# Fitting a minibinder to a SET domain methyltransferase

A loop tyrosine, followed closely by a run of acidic residues, marks this site on a SET domain-containing protein-lysine N-methyltransferase from Bacteroidota. An 84-residue minibinder meets it with an N-terminal loop and two helices.

Target: MVTPSLPGYLFVARTKDKGRGVFTSRAISKGEVIEVCPMIVFSRKDRLYIDSTFLYEYYFEWGKNQKKGALALGFGSVYNHSYQPNARYEPDFDLNIMEFIAIRDIVAGEEITTNYNYDPEDDSPVWWEKSQGKKKKQHP

Starting binder: GPYLPAFTLERAKENFEKFYERYKNQPNFQEELEEFLERQLRNAKQTDYKDYDKLEEAIKIVLEEGKTPEKAKELFFREMKKLE

Computed backbone of the complex, before any changes:
Amino acid sequence: MVTPSLPGYLFVARTKDKGRGVFTSRAISKGEVIEVCPMIVFSRKDRLYIDSTFLYEYYFEWGKNQKKGALALGFGSVYNHSYQPNARYEPDFDLNIMEFIAIRDIVAGEEITTNYNYDPEDDSPVWWEKSQGKKKKQHP
Amino acid sequence: GPYLPAFTLERAKENFEKFYERYKNQPNFQEELEEFLERQLRNAKQTDYKDYDKLEEAIKIVLEEGKTPEKAKELFFREMKKLE
């Protein structure tokens, strides 16, 4: 059973062009579970209100049909997107947690990133690349 | 926000092409293939894909008989076509 925890080796720091991101103070091995995040789940109706706020950029689409939303506790809402990620995320809609897992060795001091399209290989445009403005999501 | 797309054969085939180009010449191809295929099964299960049992069977064939990158690619597309 996977239990949510706050690992002491993760920290938030500025990136050059994505605002803040999640970094590791120690090496992480491929396959290692980086973090298990509890999720604050909210309804499809609540998403309509949240979509007009900055939280639109932070929450995960949630549930088997992806019509709910969920905000990750821990550092889960702060990991940045990359098309060459070093980690991936795996939801559990029954336990309402999100697991972050290394897909390659990660060295101390390195930023941890995921592909927001779920599959590390998926190069589909993320939402801010589909709209006007080509700015990447940035965490203040 | 980040999301878990509904599993479809089309999406799986598109992502296999990208996976194959990245790993076809890598010494760890078989390890990466297993991980790729397991992700497809997890995606299918979590989004209630209607033919999950058949997909699981198809993936076992690719893993067991895909001895080279080229054979694994051939088998993957053959098995996905059977599910269409």
């Amino acid at each position: 059973m996977v239990t949510p925890s706050l690992p002491g080796y993760l920290f938030v720091a500025r990136t050059k062009d994505k605002g803040r991101g999640v970094f590791t103070s120690r090496a992480i091995s491929k396959g290692e579970v980086i973090e298990v995040c509890p999720m604050i789940v909210f309804s499809r109706k609540d998403r309509l209100y949240i979509d007009s706020t900055f939280l639109y950029e932070y929450y995960f689409e949630w549930g088997k049909n992806q019509k709910k939303g969920a905000l990750a506790l821990g550092f889960g809402s702060v990991y940045n997107h990359s098309y060459q990620p070093n980690a991936r995320y795996e939801p559990d809609f029954d336990l309402n947690i999100m697991e972050f897992i290394a897909i390659r060795d990660i060295v101390a001091g390195e930023e941890i990133t995921t592909n927001y399209n779920y599959d590390p290989e998926d190069d589909s445009p993320v939402w801010w690349e589909k709209s006007q403005g080509k700015k990447k999501k940035q965490h203040p | 926000g980040p999301y878990l797309p509904a599993f479809t054969l089309e999406r799986a085939k598109e992502n296999f092409e990208k996976f194959y180009e990245r790993y076809k010449n890598q010494p760890n191809f078989q390890e990466e293939l297993e991980e790729f295929l397991e992700r497809q099964l997890r995606n299918a299960k979590q989004t209630d894909y209607k033919d999950y049992d058949k997909l699981e069977e198809a993936i076992k064939i690719v893993l067991e008989e895909g001895k080279t990158p080229e054979k694994a690619k051939e088998l993957f597309f053959r098995e996905m076509k059977k599910l269409e």

All structures and binding outcomes here are computed, not measured. Each variant swaps binder residues in the reference, the best design so far.

## 1. P2L

Problem: Does P2L bind better or worse than the starting design?

Solution: Worse; predicted binding drops. The binder's proline rests against target F60, Y89 and Y116. Leucine trades Y89 for target Y58 and W127, so proline's shape or rigidity may matter more than reach.

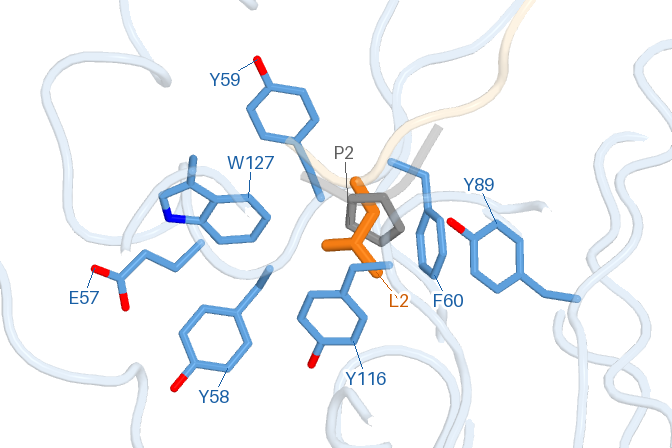
P2L near target F60, Y89 and Y116, with the old side chain gray, the new orange and target residues blue. The close-ups each come from a single predicted structure, whose polar contacts are dashed; the description keeps to bonds found in a majority of the models.

## 2. E31I

Problem: Would E31I disrupt binding?

Solution: No, modelled binding looks undisturbed, and the reference stays. Isoleucine gives up a helix 2 salt bridge to target K30, perhaps cheaply because binder E32 and E35 also pair with that lysine.

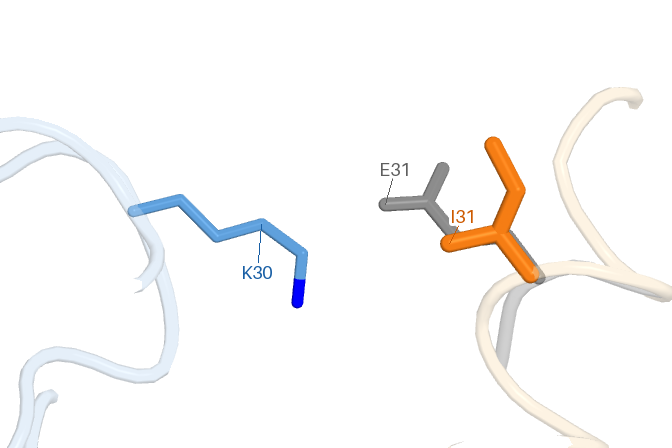
E31I beside target K30.

## 3. F19K/R42Y

Problem: Does F19K/R42Y damage the interface?

Solution: Yes, predicted binding suffers badly. In the reference, F19 on helix 1 touches target E121, and R42 on helix 2 pairs with target E90. The variant cannot be placed reliably, leaving the cause unclear.

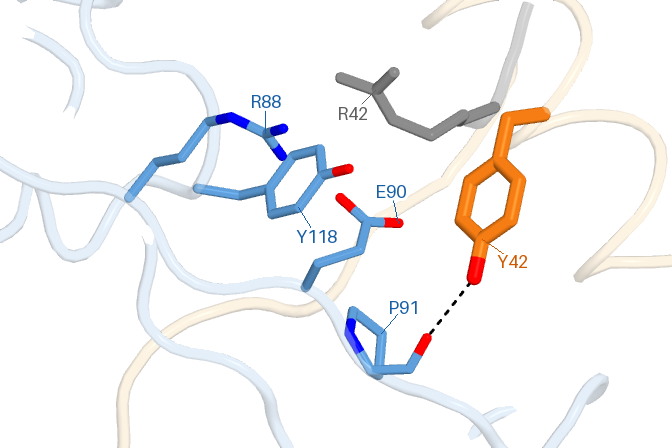
R42Y near target R88 and E90.

## 4. F36Y/Q46I

Problem: Would I regret ordering F36Y/Q46I?

Solution: Not really; computed binding is about the same, and neither swap is kept. On helix 2, Y36 gains contact with target E121, while I46 loses glutamine's hydrogen bond to the target P91 backbone. The effects may cancel.

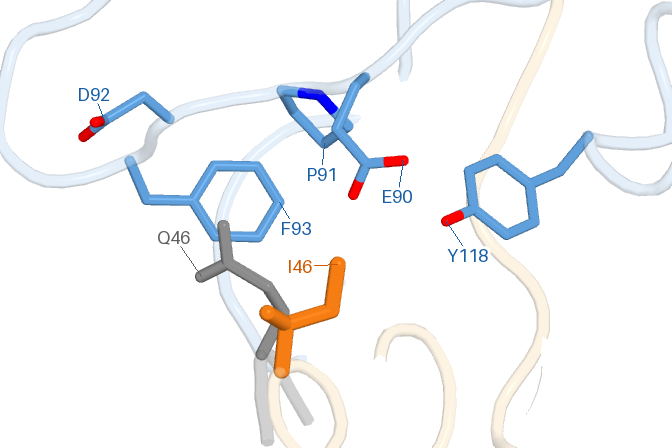
Q46I near target E90 and P91.

## 5. N15L

Problem: Does N15L bind better or worse than the reference?

Solution: Better; predicted binding improves, making this the reference. On helix 1, asparagine hydrogen-bonds to target D122, whereas leucine lies against target D119, E121 and D122. Even acidic residues offer carbon surface, and covering it may outweigh the lost bond.

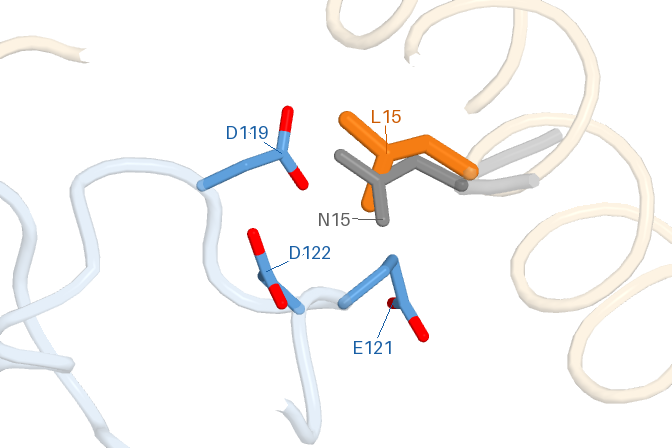
N15L beside target D119, E121 and D122.

## 6. L4N

Problem: Would L4N disrupt binding?

Solution: Yes, modelled binding weakens. This loop leucine sits against target F93 and Y118. Asparagine keeps Y118 and reaches target P91 but loses F93, suggesting that a small polar group suits this aromatic patch poorly.

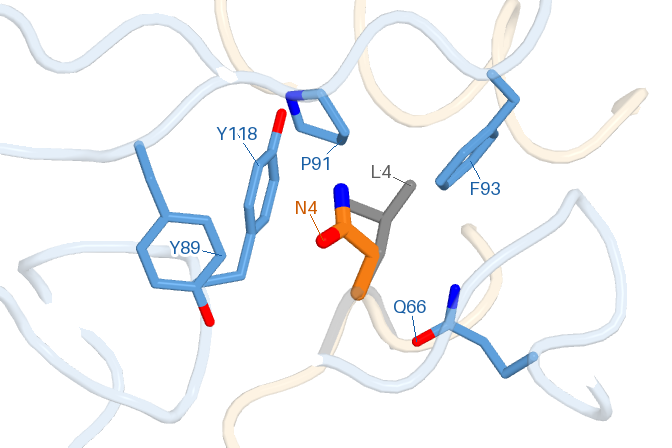
L4N near target P91, F93 and Y118.

## 7. P2K/Y3S

Problem: Does P2K/Y3S harm the interface?

Solution: Yes, binding is expected to suffer. Lysine hydrogen-bonds to the target backbone at Y58 and S77 but loses proline's contact with target Y89. Serine keeps tyrosine's backbone bonds but drops its hydrogen bond to target N117. Binder L4 also leaves target Y118, so the loop may sit less well.

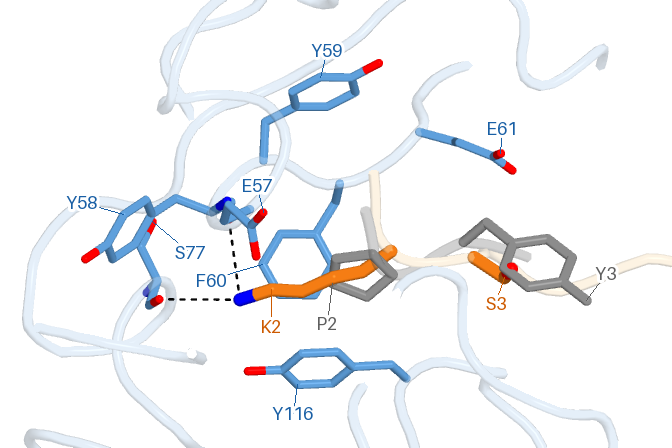
P2K/Y3S near target Y58, S77 and Y116.

## 8. Y23D/D48K

Problem: Is Y23D/D48K an order I'd regret?

Solution: Probably; predicted binding gets far worse. Binder D48, in a loop, forms a salt bridge with target K64, and lysine puts like charges together instead. Binder Y23 only grazes target E121, and aspartate makes no lasting contact. Repulsion is a plausible cause, though neither swap is tested alone.

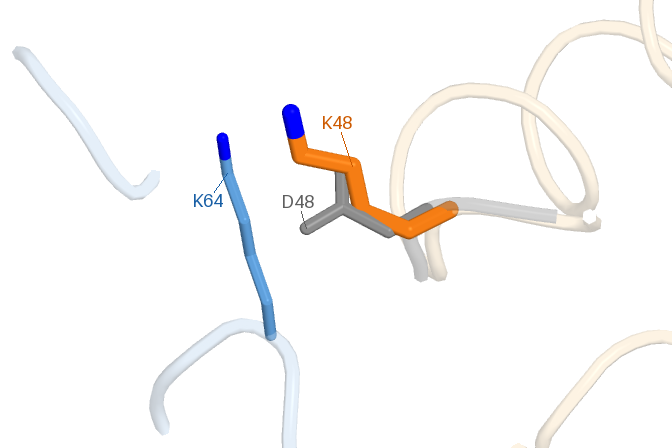
D48K beside target K64.

## 9. K18R/E32D

Problem: Is K18R/E32D better or worse than the reference?

Solution: Neither; predicted binding is similar, and the reference stands. Both swaps preserve charge, and the salt bridges survive: binder position 18 with target D123, and 32 with target K30. Arginine's added bond to the target E121 backbone brings no evident gain.

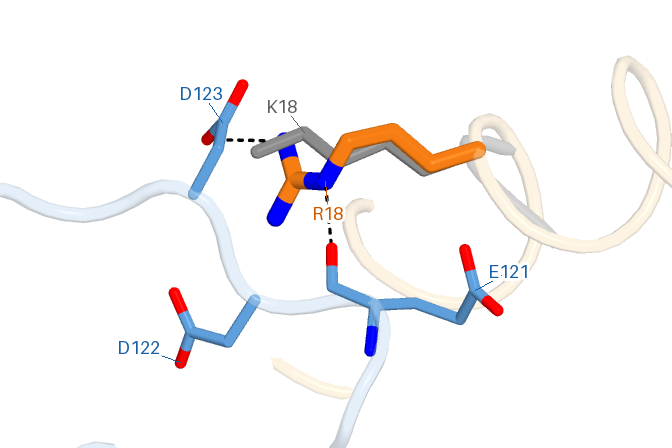
K18R near target E121 and D123.

## 10. E32A/N43L

Problem: Would E32A/N43L disrupt binding?

Solution: Yes, computed binding falls. On helix 2, alanine removes a salt bridge to target K30, while leucine touches target Y118 as asparagine does. The binder's N-terminal hydrogen bonds also rearrange, so the blame is hard to assign.

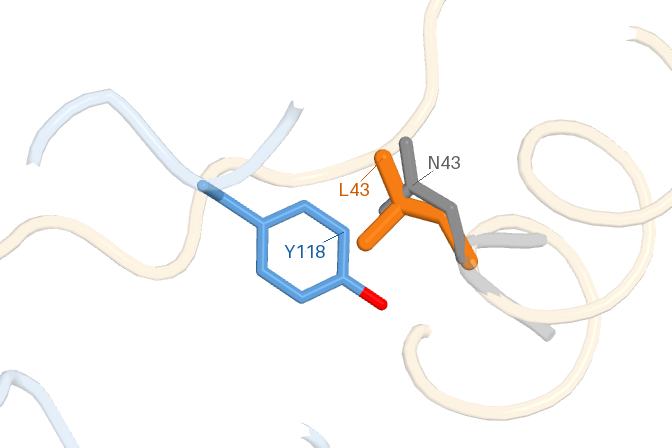
N43L beside target Y118.

## 11. G1T/F19Y

Problem: Does G1T/F19Y damage the interface?

Solution: Yes, predicted binding suffers greatly. Threonine settles against target Y56, Y59 and F60, where the terminal glycine makes only light contact. Binder Y19 loses phenylalanine's faint touch on target E121. These contacts do not explain so large a drop.

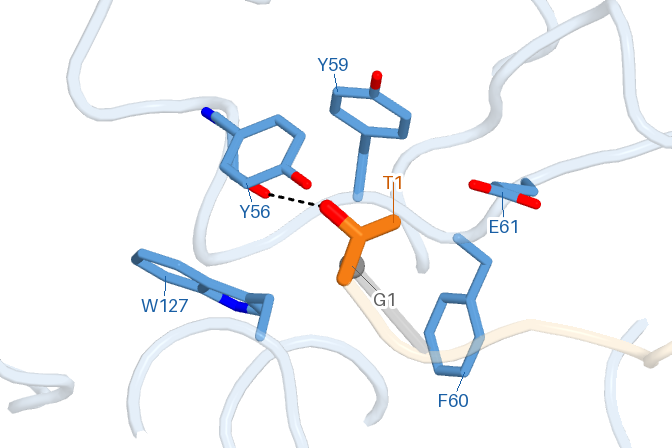
G1T near target Y56, Y59 and F60.

## 12. Y3S/L4Y

Problem: Would I regret ordering Y3S/L4Y?

Solution: No, it improves predicted binding and becomes the reference. Serine retains the loop's backbone bonds and adds a hydrogen bond to the target Y116 backbone. Binder Y4 keeps leucine's contacts with target F93 and Y118 and spreads onto Q66 and P91. The larger ring may fill this patch better, though either swap could supply the gain.

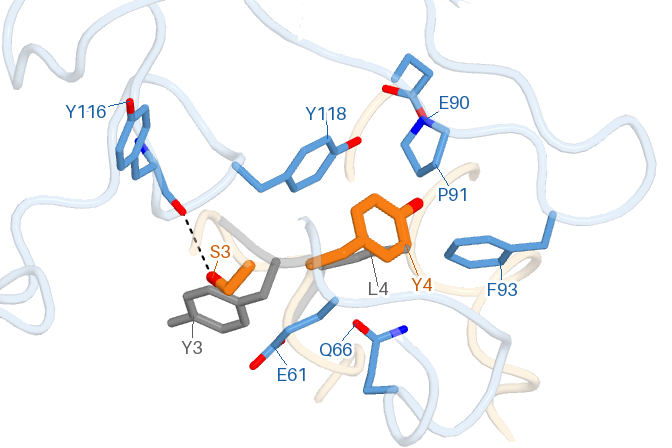
Y3S/L4Y near target Q66, P91, F93, Y116 and Y118.

## 13. P5V/R11W

Problem: Does P5V/R11W bind better or worse?

Solution: Far worse; predicted binding plunges. In the reference, P5 only brushes the target, while R11 on helix 1 bonds to target D122 and the N117 backbone. Tryptophan removes the charge and valine may loosen the loop, but no trustworthy bound structure emerges to check either idea.

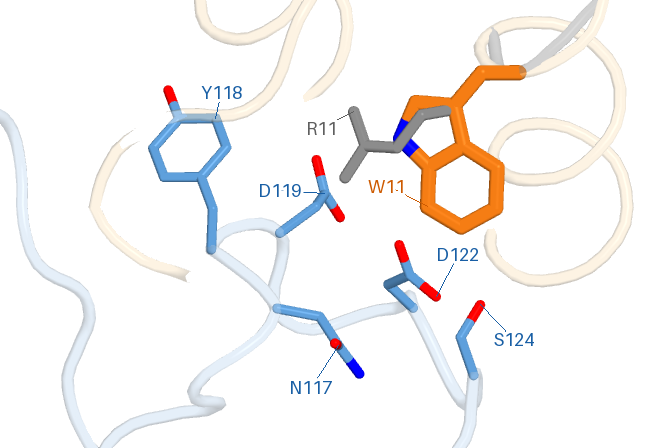
R11W overlaid on the reference pose, near target N117 and D122.

## 14. Y4E/F36L

Problem: Would Y4E/F36L disrupt binding?

Solution: Yes, severely, according to the prediction. Binder Y4 covers target F93 and Y118, whereas F36 hardly reaches target D119. A charge on that aromatic patch is probably costly, although the variant's placement is too uncertain to tell.

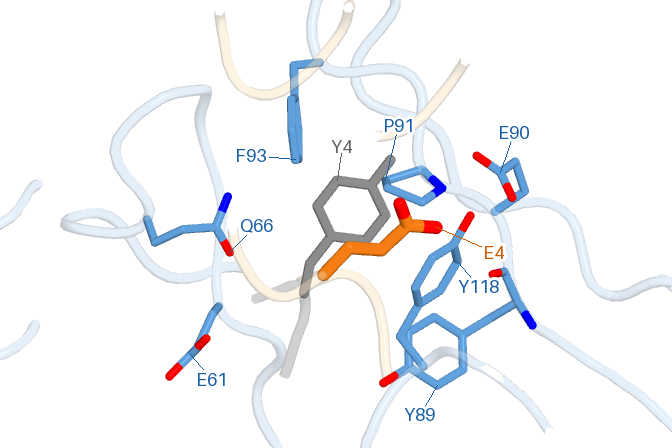
Y4E overlaid on the reference pose, near target F93 and Y118.

## 15. S3N

Problem: Does S3N harm the interface?

Solution: Yes, binding is expected to weaken. Asparagine preserves the binder's main-chain bonds to target Y89 and Y116 but loses serine's side-chain bond to the Y116 backbone. The short hydroxyl seems to fit that spacing better.

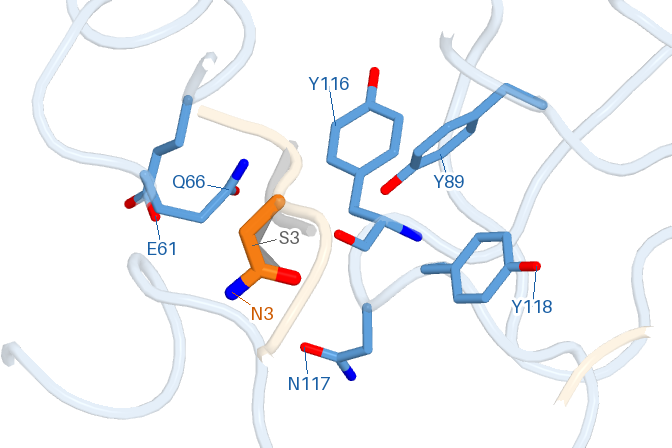
S3N near target Y89 and Y116.

## 16. R11K/Y23H

Problem: Is R11K/Y23H an order I'd regret?

Solution: No, modelled binding improves, and this becomes the reference. Lysine keeps the salt bridge to target D122 and hydrogen-bonds to target S124 instead of N117. Histidine turns a glancing contact with target E121 into a hydrogen bond, and binder R22 gains a salt bridge to target D123. Together, the swaps may seat helix 1 better along the acidic loop.

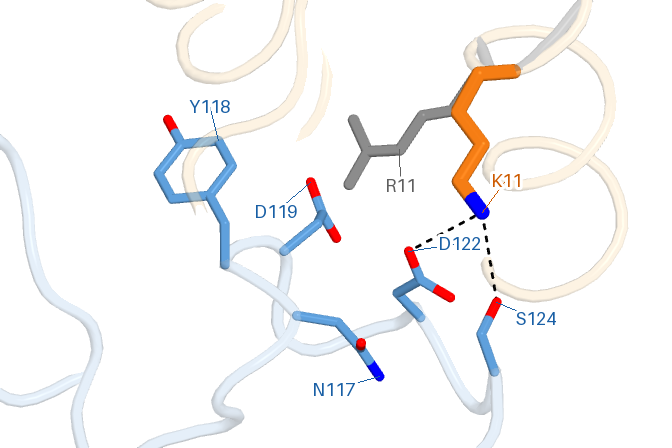
R11K near target N117, D122 and S124.

## 17. R39E/D48L

Problem: Does R39E/D48L bind better or worse than the reference?

Solution: Much worse; predicted binding drops steeply. On helix 2, R39 pairs with target D119, which glutamate probably repels. Binder L48 still touches target K64 but cannot form aspartate's salt bridge. Both losses may contribute.

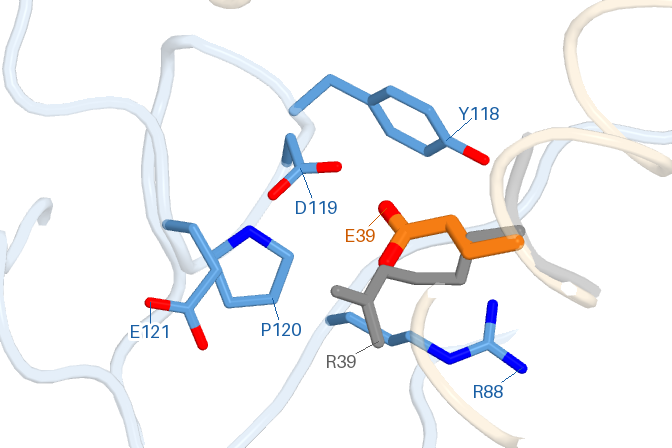
R39E near target Y118 and D119.

## What this target wants

The best design is variant 16, carrying Y3S/L4Y/R11K/N15L/Y23H. It is predicted to bind far better than the start, with a confidently modelled interface.

Final binder: GPSYPAFTLEKAKELFEKFYERHKNQPNFQEELEEFLERQLRNAKQTDYKDYDKLEEAIKIVLEEGKTPEKAKELFFREMKKLE

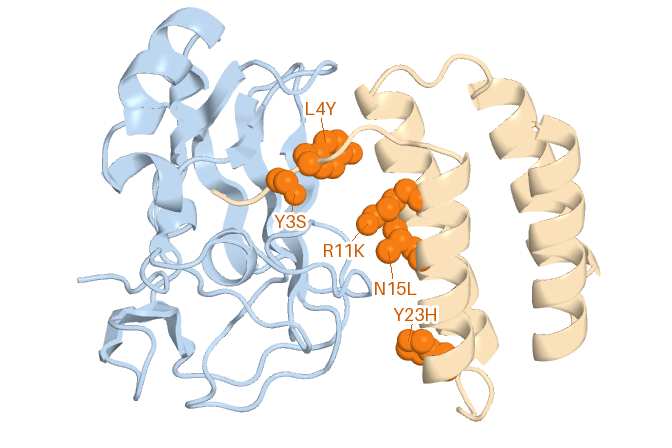
The final complex, with the target pale blue, the binder pale orange and side chains that differ from the start as orange spheres.

The predictions favor a binder loop whose backbone bonds to target E61, Y89 and Y116. It carries glycine at 1, proline at 2, serine at 3 and a large, mostly nonpolar side chain such as tyrosine at 4, against target F93 and Y118.

Facing the target's acidic loop, they favor positive charges at binder positions 11, 18, 22 and 39, leucine at 15 and a hydrogen-bonding histidine at 23. Binder R42 and D48 complement target E90 and K64, while the salt bridge from binder E31 looks dispensable.

They argue against replacing binder P2, putting small polar or acidic residues at 4, and reversing the charges at 39 or 48. The evidence is most direct at positions 2, 3, 4, 15 and 31, where swaps are tested alone; the other preferences rest on paired swaps or modelled contacts.